Substitutions in a nanobody directed at a Kwoniella phosphatase-domain protein

The target was a tyrosine-specific protein phosphatase domain-containing protein from Kwoniella, and the sequence used may represent a single domain.

Target sequence: MAPISPKKLKRVYEILAEREYARIHAGQASHTSPEHAFYSVRNSLKHRTDNRYSNILAYDRTAVSVEGKYLNANVVTDGKGGTWIAAQAPPPRAFDTFFRALYSGSAIGKRSDDVLLVQLTGWEERGMLKANPYISAGVGRTGTFIALSSLRRPGQVTRSSPLGPLPPELDQDVVAQTVDTIRECRGMLVQTIEQLELIYEMYV

The binder was a nanobody (VHH) of 116 residues, numbered sequentially along the chain and not by an antibody scheme.

Starting sequence: QVQLVESGGGLVQPGGRLRLSCAASGFTSKITYVQWYRQSPGTERELVAAILLSKGKTDYGDSVKGRFTISRDNAKTTVYLEMNSLKPEDTATYYCSALFDLQFYWGRGTQVTVSS

Folding the sequences together gives this model.
């Protein structure tokens, strides 16, 4: 399989980034619109001290809470049966509550073996959850892992978006479709062009 | 190297106007989302205005809507915040923030003081 050309990679990255900026803009807008309602981050903004990064906000629509407490975490789905939880590393004061709820499955509706908490460190030794220990922000490396996991499963990613479909030139680009789809559930998934390139390289 | 530099702050009387500038350098693409934030002592940083540079779509905080205007130059390397009908409540440090290549960049801020 030939690797993606640098020119195509850059074009795909910019198309996806423009759509991501539109989601961020809509979610932080002060006026009512269908896009604002779909991408709102009000709960995340109310709990700014619980966010490790002030600019990494959790969409209200897909937010995860544990025993009624805020977490910077989202349920991510790919529209073909895959389900993950993407989360920042929890702050120390939330460790016990966060892990108890995820360990029991009570904070999220478990659907299948595909529910995987991504971005947990320090708990692998205790056998509670499957996690990549190097994922820190819950968006970049976490998004890369989720995209690859989705791509390994059969089926076509189909999901309507308030932004509409990707440009027709990407109709057959399953990598672009997957990244754009999971970004509907948590912002900034797959942060860098290098991470996007890795997905293309690993998918083949 | 990517840098953002704010300018245009100062002291102005109530009802006055100021124009803030956010000069960007080191950016290689016009696919950028730019925001103005402000922060007064003892408060949290507040979103004032935002512009999606690729489409020119703008938005504003409720407290400044109708009085402030965010805009860009033709080259899309400078973003402006025109502030009219200024009130003492607008006194704050104003920060420019840009999202480029899905990374956030911040300027150092410029002080705006509205006082008689």
């Amino acid at each position: 399989m030939a690797p993606i050309s640098p020119k195509k990679l850059k074009r795909v990255y910019e198309i996806l980034a423009e759509r991501e900026y539109a989601r961020i803009h809509a979610g932080q807008a002060s006026h009512t619109s269908p896009e604002h309602a779909f991408y709102s981050v009000r709960n995340s903004l109310k709990h700014r001290t619980d966010n490790r990064y002030s600019n990494i906000l959790a969409y209200d629509r897909t937010a995860v809470s544990v025993e009624g407490k805020y977490l910077n975490a989202n349920v991510v789905t790919d529209g073909k049966g895959g389900t993950w939880i993407a989360a920042q590393a929890p702050p120390p004061r939330a460790f016990d509550t966060f892990f108890r709820a995820l360990y029991s499955g009570s904070a999220i509706g478990k659907r299948s073996d595909d529910v995987l908490l991504v971005q947990l460190t320090g708990w692998e030794e205790r056998g509670m959850l499957k996690a990549n220990p190097y994922i820190s922000a819950g968006v970049g490396r976490t998004g890369t892992f989720i995209a690859l996991s989705s791509l390994r499963r059969p089926g076509q990613v189909t999901r309507s978006s308030p932004l509409g479909p990707l440009p027709p030139e990407l109709d057959q680009d399953v990598v672009a479709q997957t990244v754009d789809t999971i970004r509907e559930c948590r912002g900034m998934l797959v942060q860098t062009i290098e991470q996007l390139e890795l997905i293309y390289e690993m998918y083949v | 190297q990517v840098q953002l530099v704010e300018s245009g702050g100062g002291l102005v009387q109530p009802g006055g106007r100021l124009r803030l500038s956010c000069a960007a350098s080191g950016f290689t693409s016009k696919i950028t989302y730019v925001q103005w934030y402000r922060q007064s002592p003892g408060t949290e940083r507040e979103l004032v205005a935002a512009i999606l540079l690729s489409k020119g779509k703008t938005d504003y905080g409720d407290s400044v809507k109708g009085r402030f205007t965010i805009s860009r130059d033709n080259a899309k390397t400078t973003v402006y915040l025109e502030m009219n009908s200024l009130k003492p409540e607008d006194t704050a440090t104003y920060y420019c923030s840009a999202l480029f290549d899905l990374q956030f960049y911040w300027g150092r801020g410029t002080q705006v003081t509205v006082s008689s």

The site on the target comprised helical residues Y13, A17, E18, E20, Y21, A22, I24, H25, Q28, R48 and R183, and loop residues A29, S30, H31, N55, Y134, M188, V190 and Q191. All structures and binding changes were computed, and none was checked by experiment. Each variant was built from the best design so far, the incumbent, and compared with it. The starting design could not be placed on the target with confidence.

1. The first variant carried F100I in CDR3, where the phenylalanine had no assignable contacts. Introducing it gave a decline in predicted binding, and the starting design remained the incumbent. The variant also lacked a reliable pose, so no contact could explain the difference.

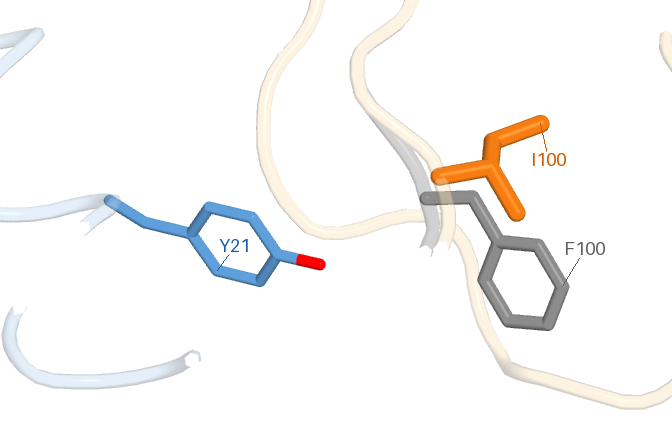
F100I near target Y21; in the close-ups, old side chains are gray, new ones orange and target residues blue. Dashes in these pictures mark polar contacts in a single prediction; the text follows the consensus of the predictions, so the two can differ.

2. T32G in CDR1 was paired with L99Q in CDR3, neither original residue having defined contacts. These substitutions greatly strengthened predicted binding, and both were carried forward. A credible pose emerged, with binder Q99 packed against target Y21 and binder G32 grazing the same ring. Removing the threonine side chain may have made room for Y21 or let CDR1 bend differently, but the two changes were not tested separately.

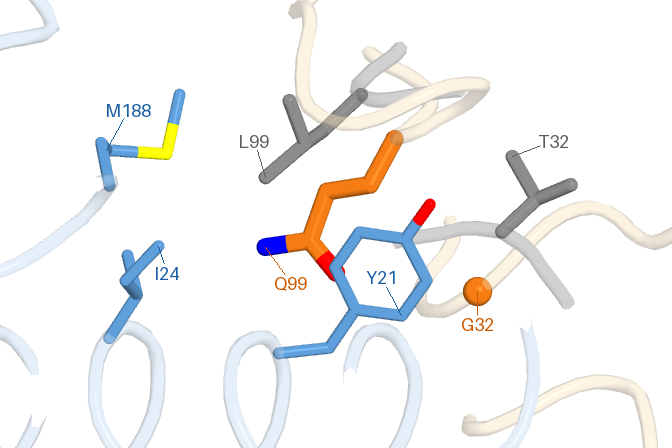
L99Q and T32G, with target Y21, I24 and M188.

3. Y33K in CDR1 was combined with D59G in CDR2. Binder Y33 had packed on target Y21 and H25, while binder D59 had rested against H25 and hydrogen-bonded to H25 and H31. Taken together, the substitutions appeared strongly to disfavor predicted binding, and the incumbent stood. No dependable pose remained. Glycine could not supply the aspartate's hydrogen bonds, and lysine may have been poorly suited to a place beside a histidine; either could have been responsible.

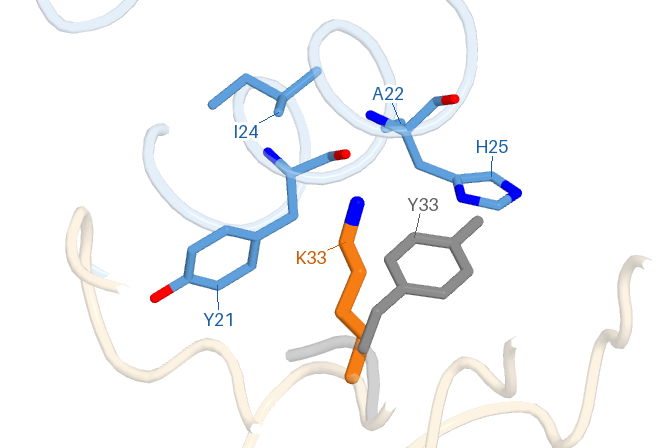
Y33K laid onto the earlier design's pose, with target Y21, A22, I24 and H25.

4. F100I was next made in the incumbent, where the phenylalanine only brushed target Y21. The result was an improvement in predicted binding, and the variant became the incumbent. I100 made equally little contact. Elsewhere, binder K30 gained packing on target E14 and binder L47 on target A29, while binder D101 lost a hydrogen bond to target Y13. The benefit was probably indirect, through loop shape or seating. The contrast with variant 1 showed that a substitution's computed effect could depend on its background.

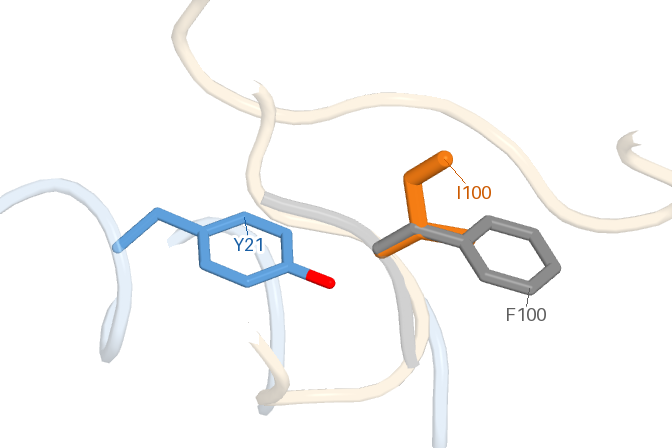
F100I, with target Y21.

5. G32I and D59N replaced the glycine at the edge of target Y21 and the aspartate that packed on and hydrogen-bonded to target H25. This pair in CDR1 and CDR2 greatly weakened predicted binding and was discarded. The binder could no longer be placed reliably. Isoleucine may have crowded Y21, and asparagine, though close to aspartate in shape, removed the charge and exchanged an acceptor oxygen for a donor group.

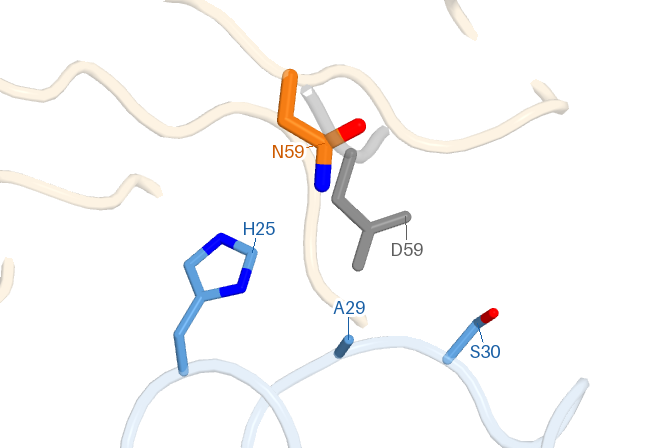
D59N, with target H25, A29 and S30.

6. Q99L restored the starting leucine, and F104W enlarged another CDR3 side chain. Binder Q99 had packed on target Y21, and binder F104 on target I24 and N55. Together, the changes appeared strongly to favor predicted binding, and both entered the incumbent. L99 lay against both Y21 and I24, a plausible fit of a nonpolar side chain to a nonpolar helix face, while W104 retained only N55. Binder Y33 gained packing on I24, binder L52 gained Y21, and binder Q35 moved its hydrogen bond from target H25 to Q28. The contacts of binder K30 and L47 from variant 4 disappeared. This suggested a broader reseating, attributable to neither substitution alone.

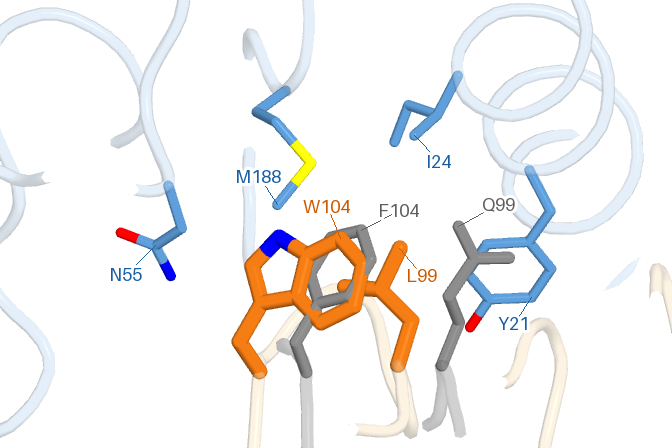
F104W and Q99L, with target Y21, I24, N55 and M188.

7. L99Y and L102S altered both CDR3 leucines. L99 had packed on target Y21 and I24. L102 had nestled among target A17, E20, Y21, M188 and Q191, with its backbone hydrogen-bonded to Y21 and Q191. Introducing the pair produced a steep decline in predicted binding, and it was not kept. The model offered no trustworthy pose. Tyrosine may have been too bulky at 99, and serine too small and polar to fill the space at 102.

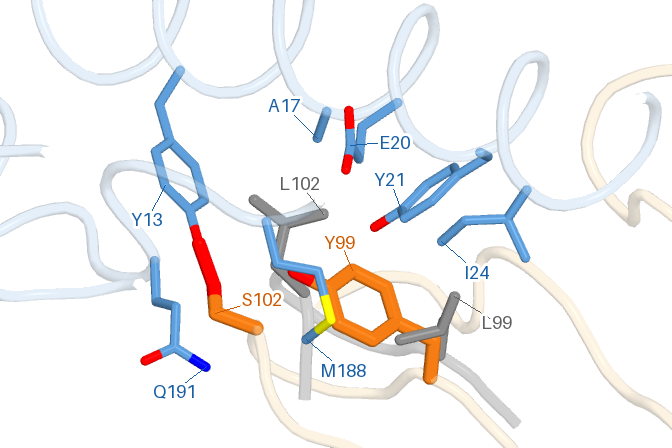
L102S and L99Y, with target Y13, A17, E20, Y21, I24, M188 and Q191.

8. D59H was combined with L99V. In this incumbent, binder D59 packed on target A29 and S30 and hydrogen-bonded to H31 and to both the side chain and backbone of S30; binder L99 covered Y21 and I24. The substitutions sharply weakened predicted binding, leaving the incumbent in place. The binding geometry became uncertain. Histidine probably could not reproduce the carboxylate's hold on the target loop, and the shorter valine may have fitted the helix less well.

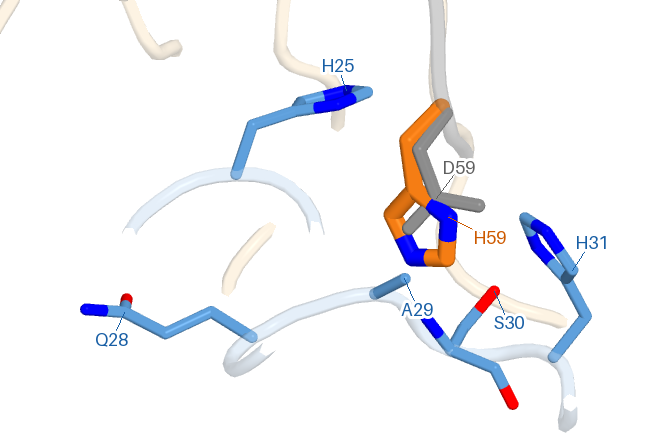
D59H laid onto the earlier design's pose, with target H25, Q28, A29, S30 and H31.

9. L99I exchanged the leucine on target Y21 and I24 for its isomer. Taken on its own, it appeared strongly to disfavor predicted binding and was set aside. I99 kept both partners, and the only loss noted was the packing of binder Q103 on target Y134, which hardly explained so large an effect. Isoleucine, like valine, branches next to the backbone, and this may have disturbed the set of CDR3.

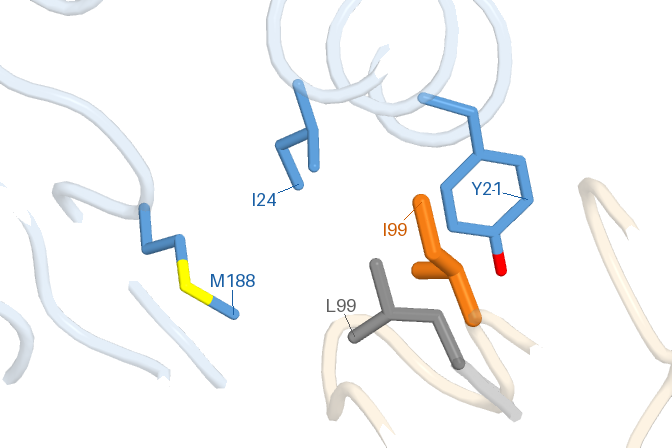
L99I, with target Y21, I24 and M188.

10. L102H placed a polar ring where leucine had packed among target A17, E20, Y21, M188 and Q191. What followed was a large decline in predicted binding, and the leucine stayed. H102 formed hydrogen bonds to target Y13, R183 and the Q191 backbone, and packed on Y13, A17 and Q191, but no longer on E20, Y21 or M188. Binder L99 also lost target I24, and binder D101 its backbone bond to Y13. The new polar contacts apparently did not compensate for the lost packing.

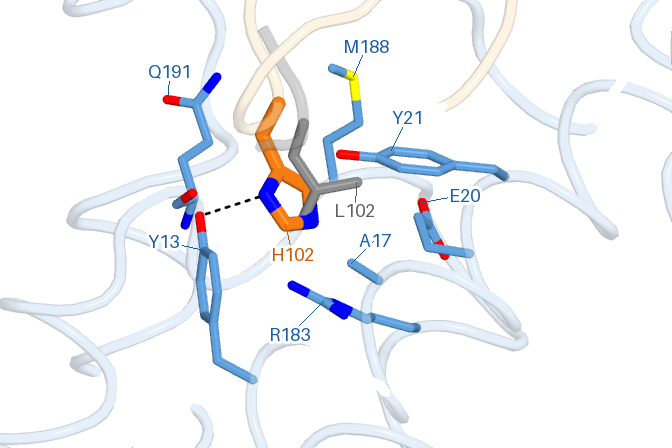
L102H, with target Y13, A17, E20, Y21, R183, M188 and Q191.

11. D59Y replaced the aspartate bonded to target S30 and H31, and I100V shortened a side chain that only skimmed target Y21. This CDR2 and CDR3 pair greatly weakened predicted binding and was dropped. Y59 packed on target H25 with none of the former loop contacts, and binder Y60 lost its backbone hydrogen bond to S30. V100 remained marginal. The loss of the loop contacts was the likelier cause, although it was not isolated.

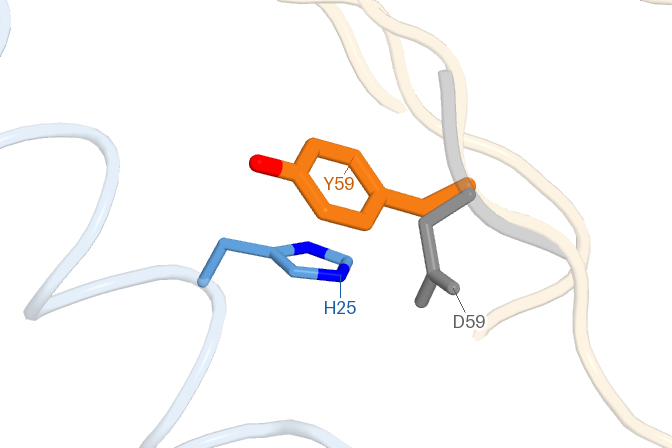
D59Y with target H25, the old binder laid onto the new pose.

12. G32E and S54D put acidic side chains in CDR1 and CDR2. Binder G32 had lightly touched target Y21, and binder S54 had hydrogen-bonded to target E18. In combination, they appeared heavily to disfavor predicted binding, and neither was retained. No convincing pose was found. An aspartate facing E18 would be expected to repel it, while glutamate added both bulk and charge beside Y21.

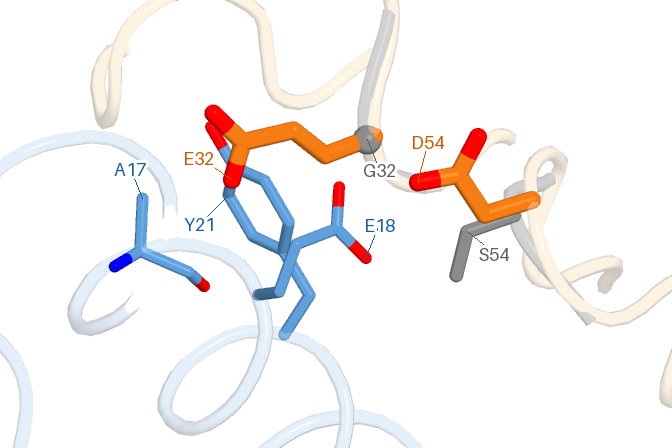
G32E and S54D laid onto the earlier design's pose, with target A17, E18 and Y21.

13. G32T returned the starting threonine to the position beside target Y21, and Q103E charged a CDR3 residue that had packed on target Y134. Introducing them brought a large fall in predicted binding, so the incumbent was unchanged. The pose again became unreliable. This was consistent with a need for glycine at 32, although a carboxylate against Y134 could also have been costly.

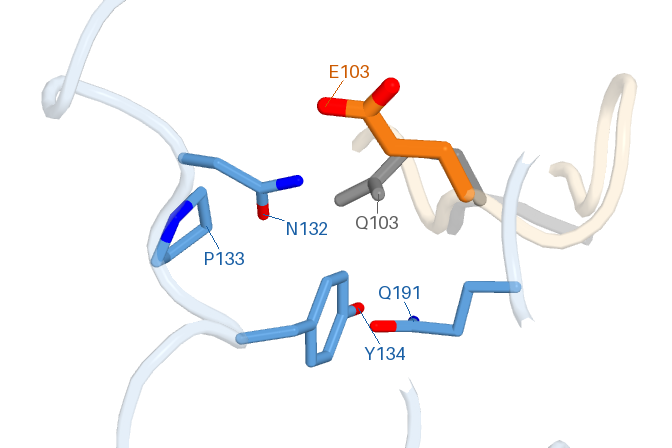
Q103E, with target N132, P133, Y134 and Q191.

14. D59Q and L102N put amides in place of the aspartate on the target's A29–H31 loop and the leucine between target A17, Y21 and M188. The pair greatly weakened predicted binding and was not adopted. Q59 packed on target H25 and A29 and bonded to the A29 backbone, abandoning S30 and H31. N102 bonded to target Y13 and Q191 but packed only on Q191. Binder L99 lost I24, binder Q103 lost Y134, and binder D101 lost its backbone bond to Y21. As in variant 10, a polar residue at 102 seemed to loosen the surrounding CDR3 contacts, though Q59 may have contributed.

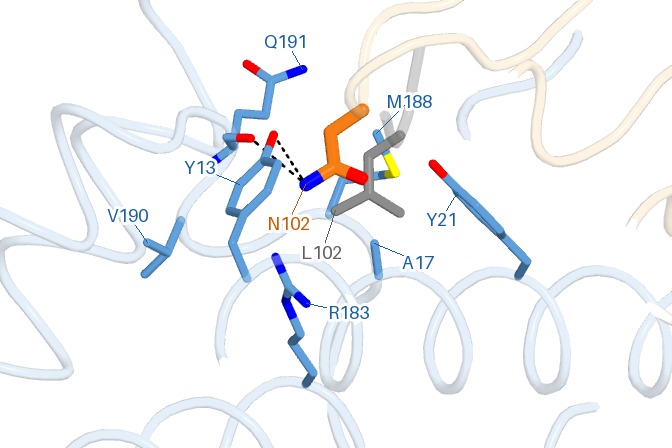
L102N, with target Y13, A17, Y21, R183, M188, V190 and Q191.

15. D101E and Q103H lay on either side of binder L102. D101 had packed on target Y13 and made backbone hydrogen bonds to Y13 and Y21, and Q103 had packed on target Y134. Taken together, they appeared about neutral for predicted binding, and the incumbent was kept. E101 preserved the same contacts, presumably because the hydrogen bonds came from the main chain. H103 added packing on target P133 and Q191 without evident net benefit.

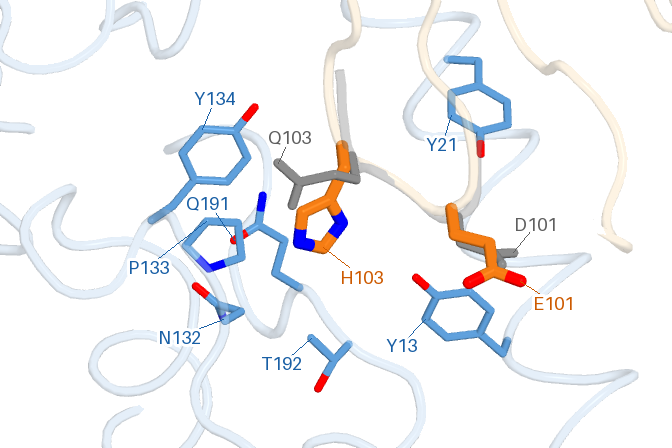
Q103H and D101E, with target Y13, Y21, N132, P133, Y134, Q191 and T192.

16. S54G removed the CDR2 hydroxyl that hydrogen-bonded to target E18. Introducing it gave essentially no shift in predicted binding, and it was not carried forward. G54 made only glancing contact with E18. The bond therefore seemed to contribute little, perhaps because water could replace it. Any harm from S54D in variant 12 would then have come from the added carboxylate more than from the lost bond.

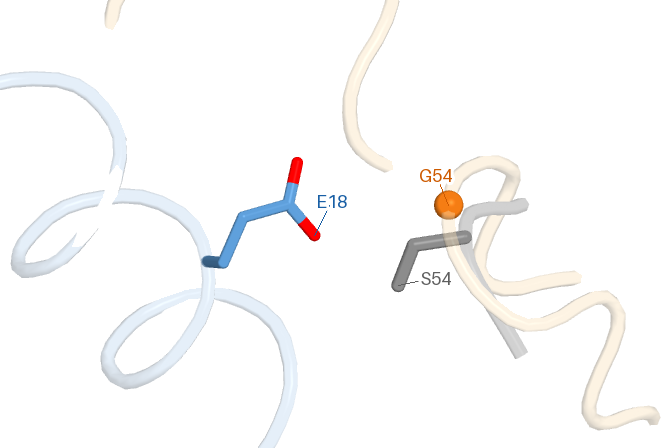
S54G, with target E18.

17. Y33D replaced the CDR1 ring that packed on target I24 and H25. This substitution left predicted binding about as it was, and the incumbent remained. D33 lost I24 but stayed against H25 and hydrogen-bonded to it, while binder E44 gained a salt bridge with target R48. The polar gains may have offset the lost packing, so an aromatic residue did not seem essential here.

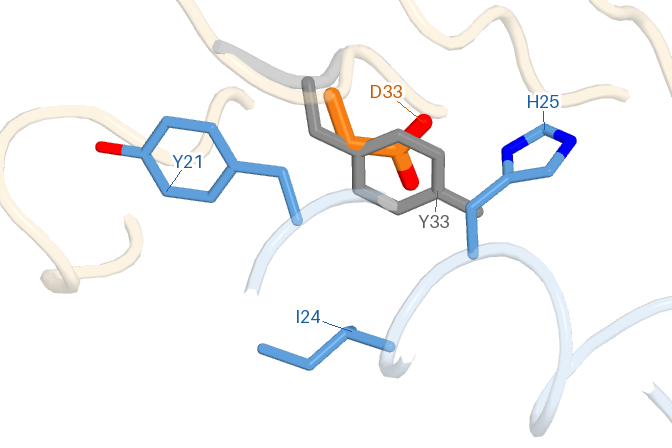
Y33D, with target Y21, I24 and H25.

The best design was variant 6, which differed from the start by T32G, F100I and F104W. It had a confidently modelled interface and far better predicted binding than the starting design.

Final sequence: QVQLVESGGGLVQPGGRLRLSCAASGFTSKIGYVQWYRQSPGTERELVAAILLSKGKTDYGDSVKGRFTISRDNAKTTVYLEMNSLKPEDTATYYCSALIDLQWYWGRGTQVTVSS

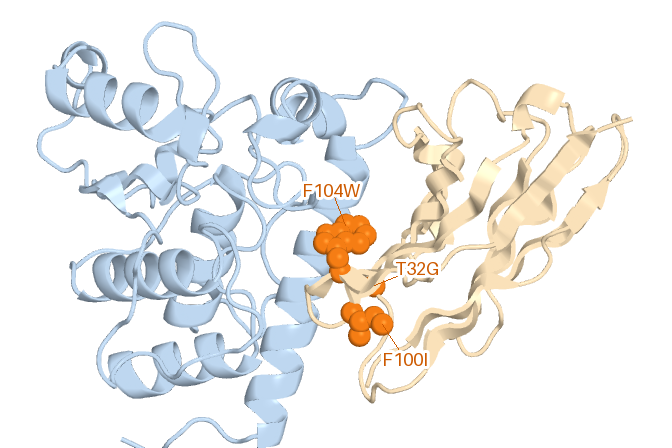
The final complex, with the target pale blue, the binder pale orange and side chains that differ from the start as orange spheres.

The predictions favored a binder that covered the target helix around Y21 with nonpolar side chains and held the adjoining loop with hydrogen bonds. The clearest preferences, each supported by a single substitution, were for leucine at binder 99, against target Y21 and I24, and at binder 102, among target A17, E20, Y21, M188 and Q191. Aspartate at binder 59, bonded to target S30 and H31, and glycine at binder 32 also appeared favored, although every replacement of either came with a second change. Binder L52 and Y33 extended the helix packing, Q35 bonded to target Q28, and the D101 backbone engaged target Y13 and Y21. W104, against target N55, arrived with L99, and I100 helped only in a background that already had a pose.

Binder positions 33, 54, 101 and 103 accepted the replacements in variants 15 to 17 with little predicted change. The predictions argued against beta-branched or aromatic residues at 99, polar residues at 102 even when they added hydrogen bonds, any loss of the aspartate at 59, a side chain at 32 and, more tentatively, a negative charge facing target E18.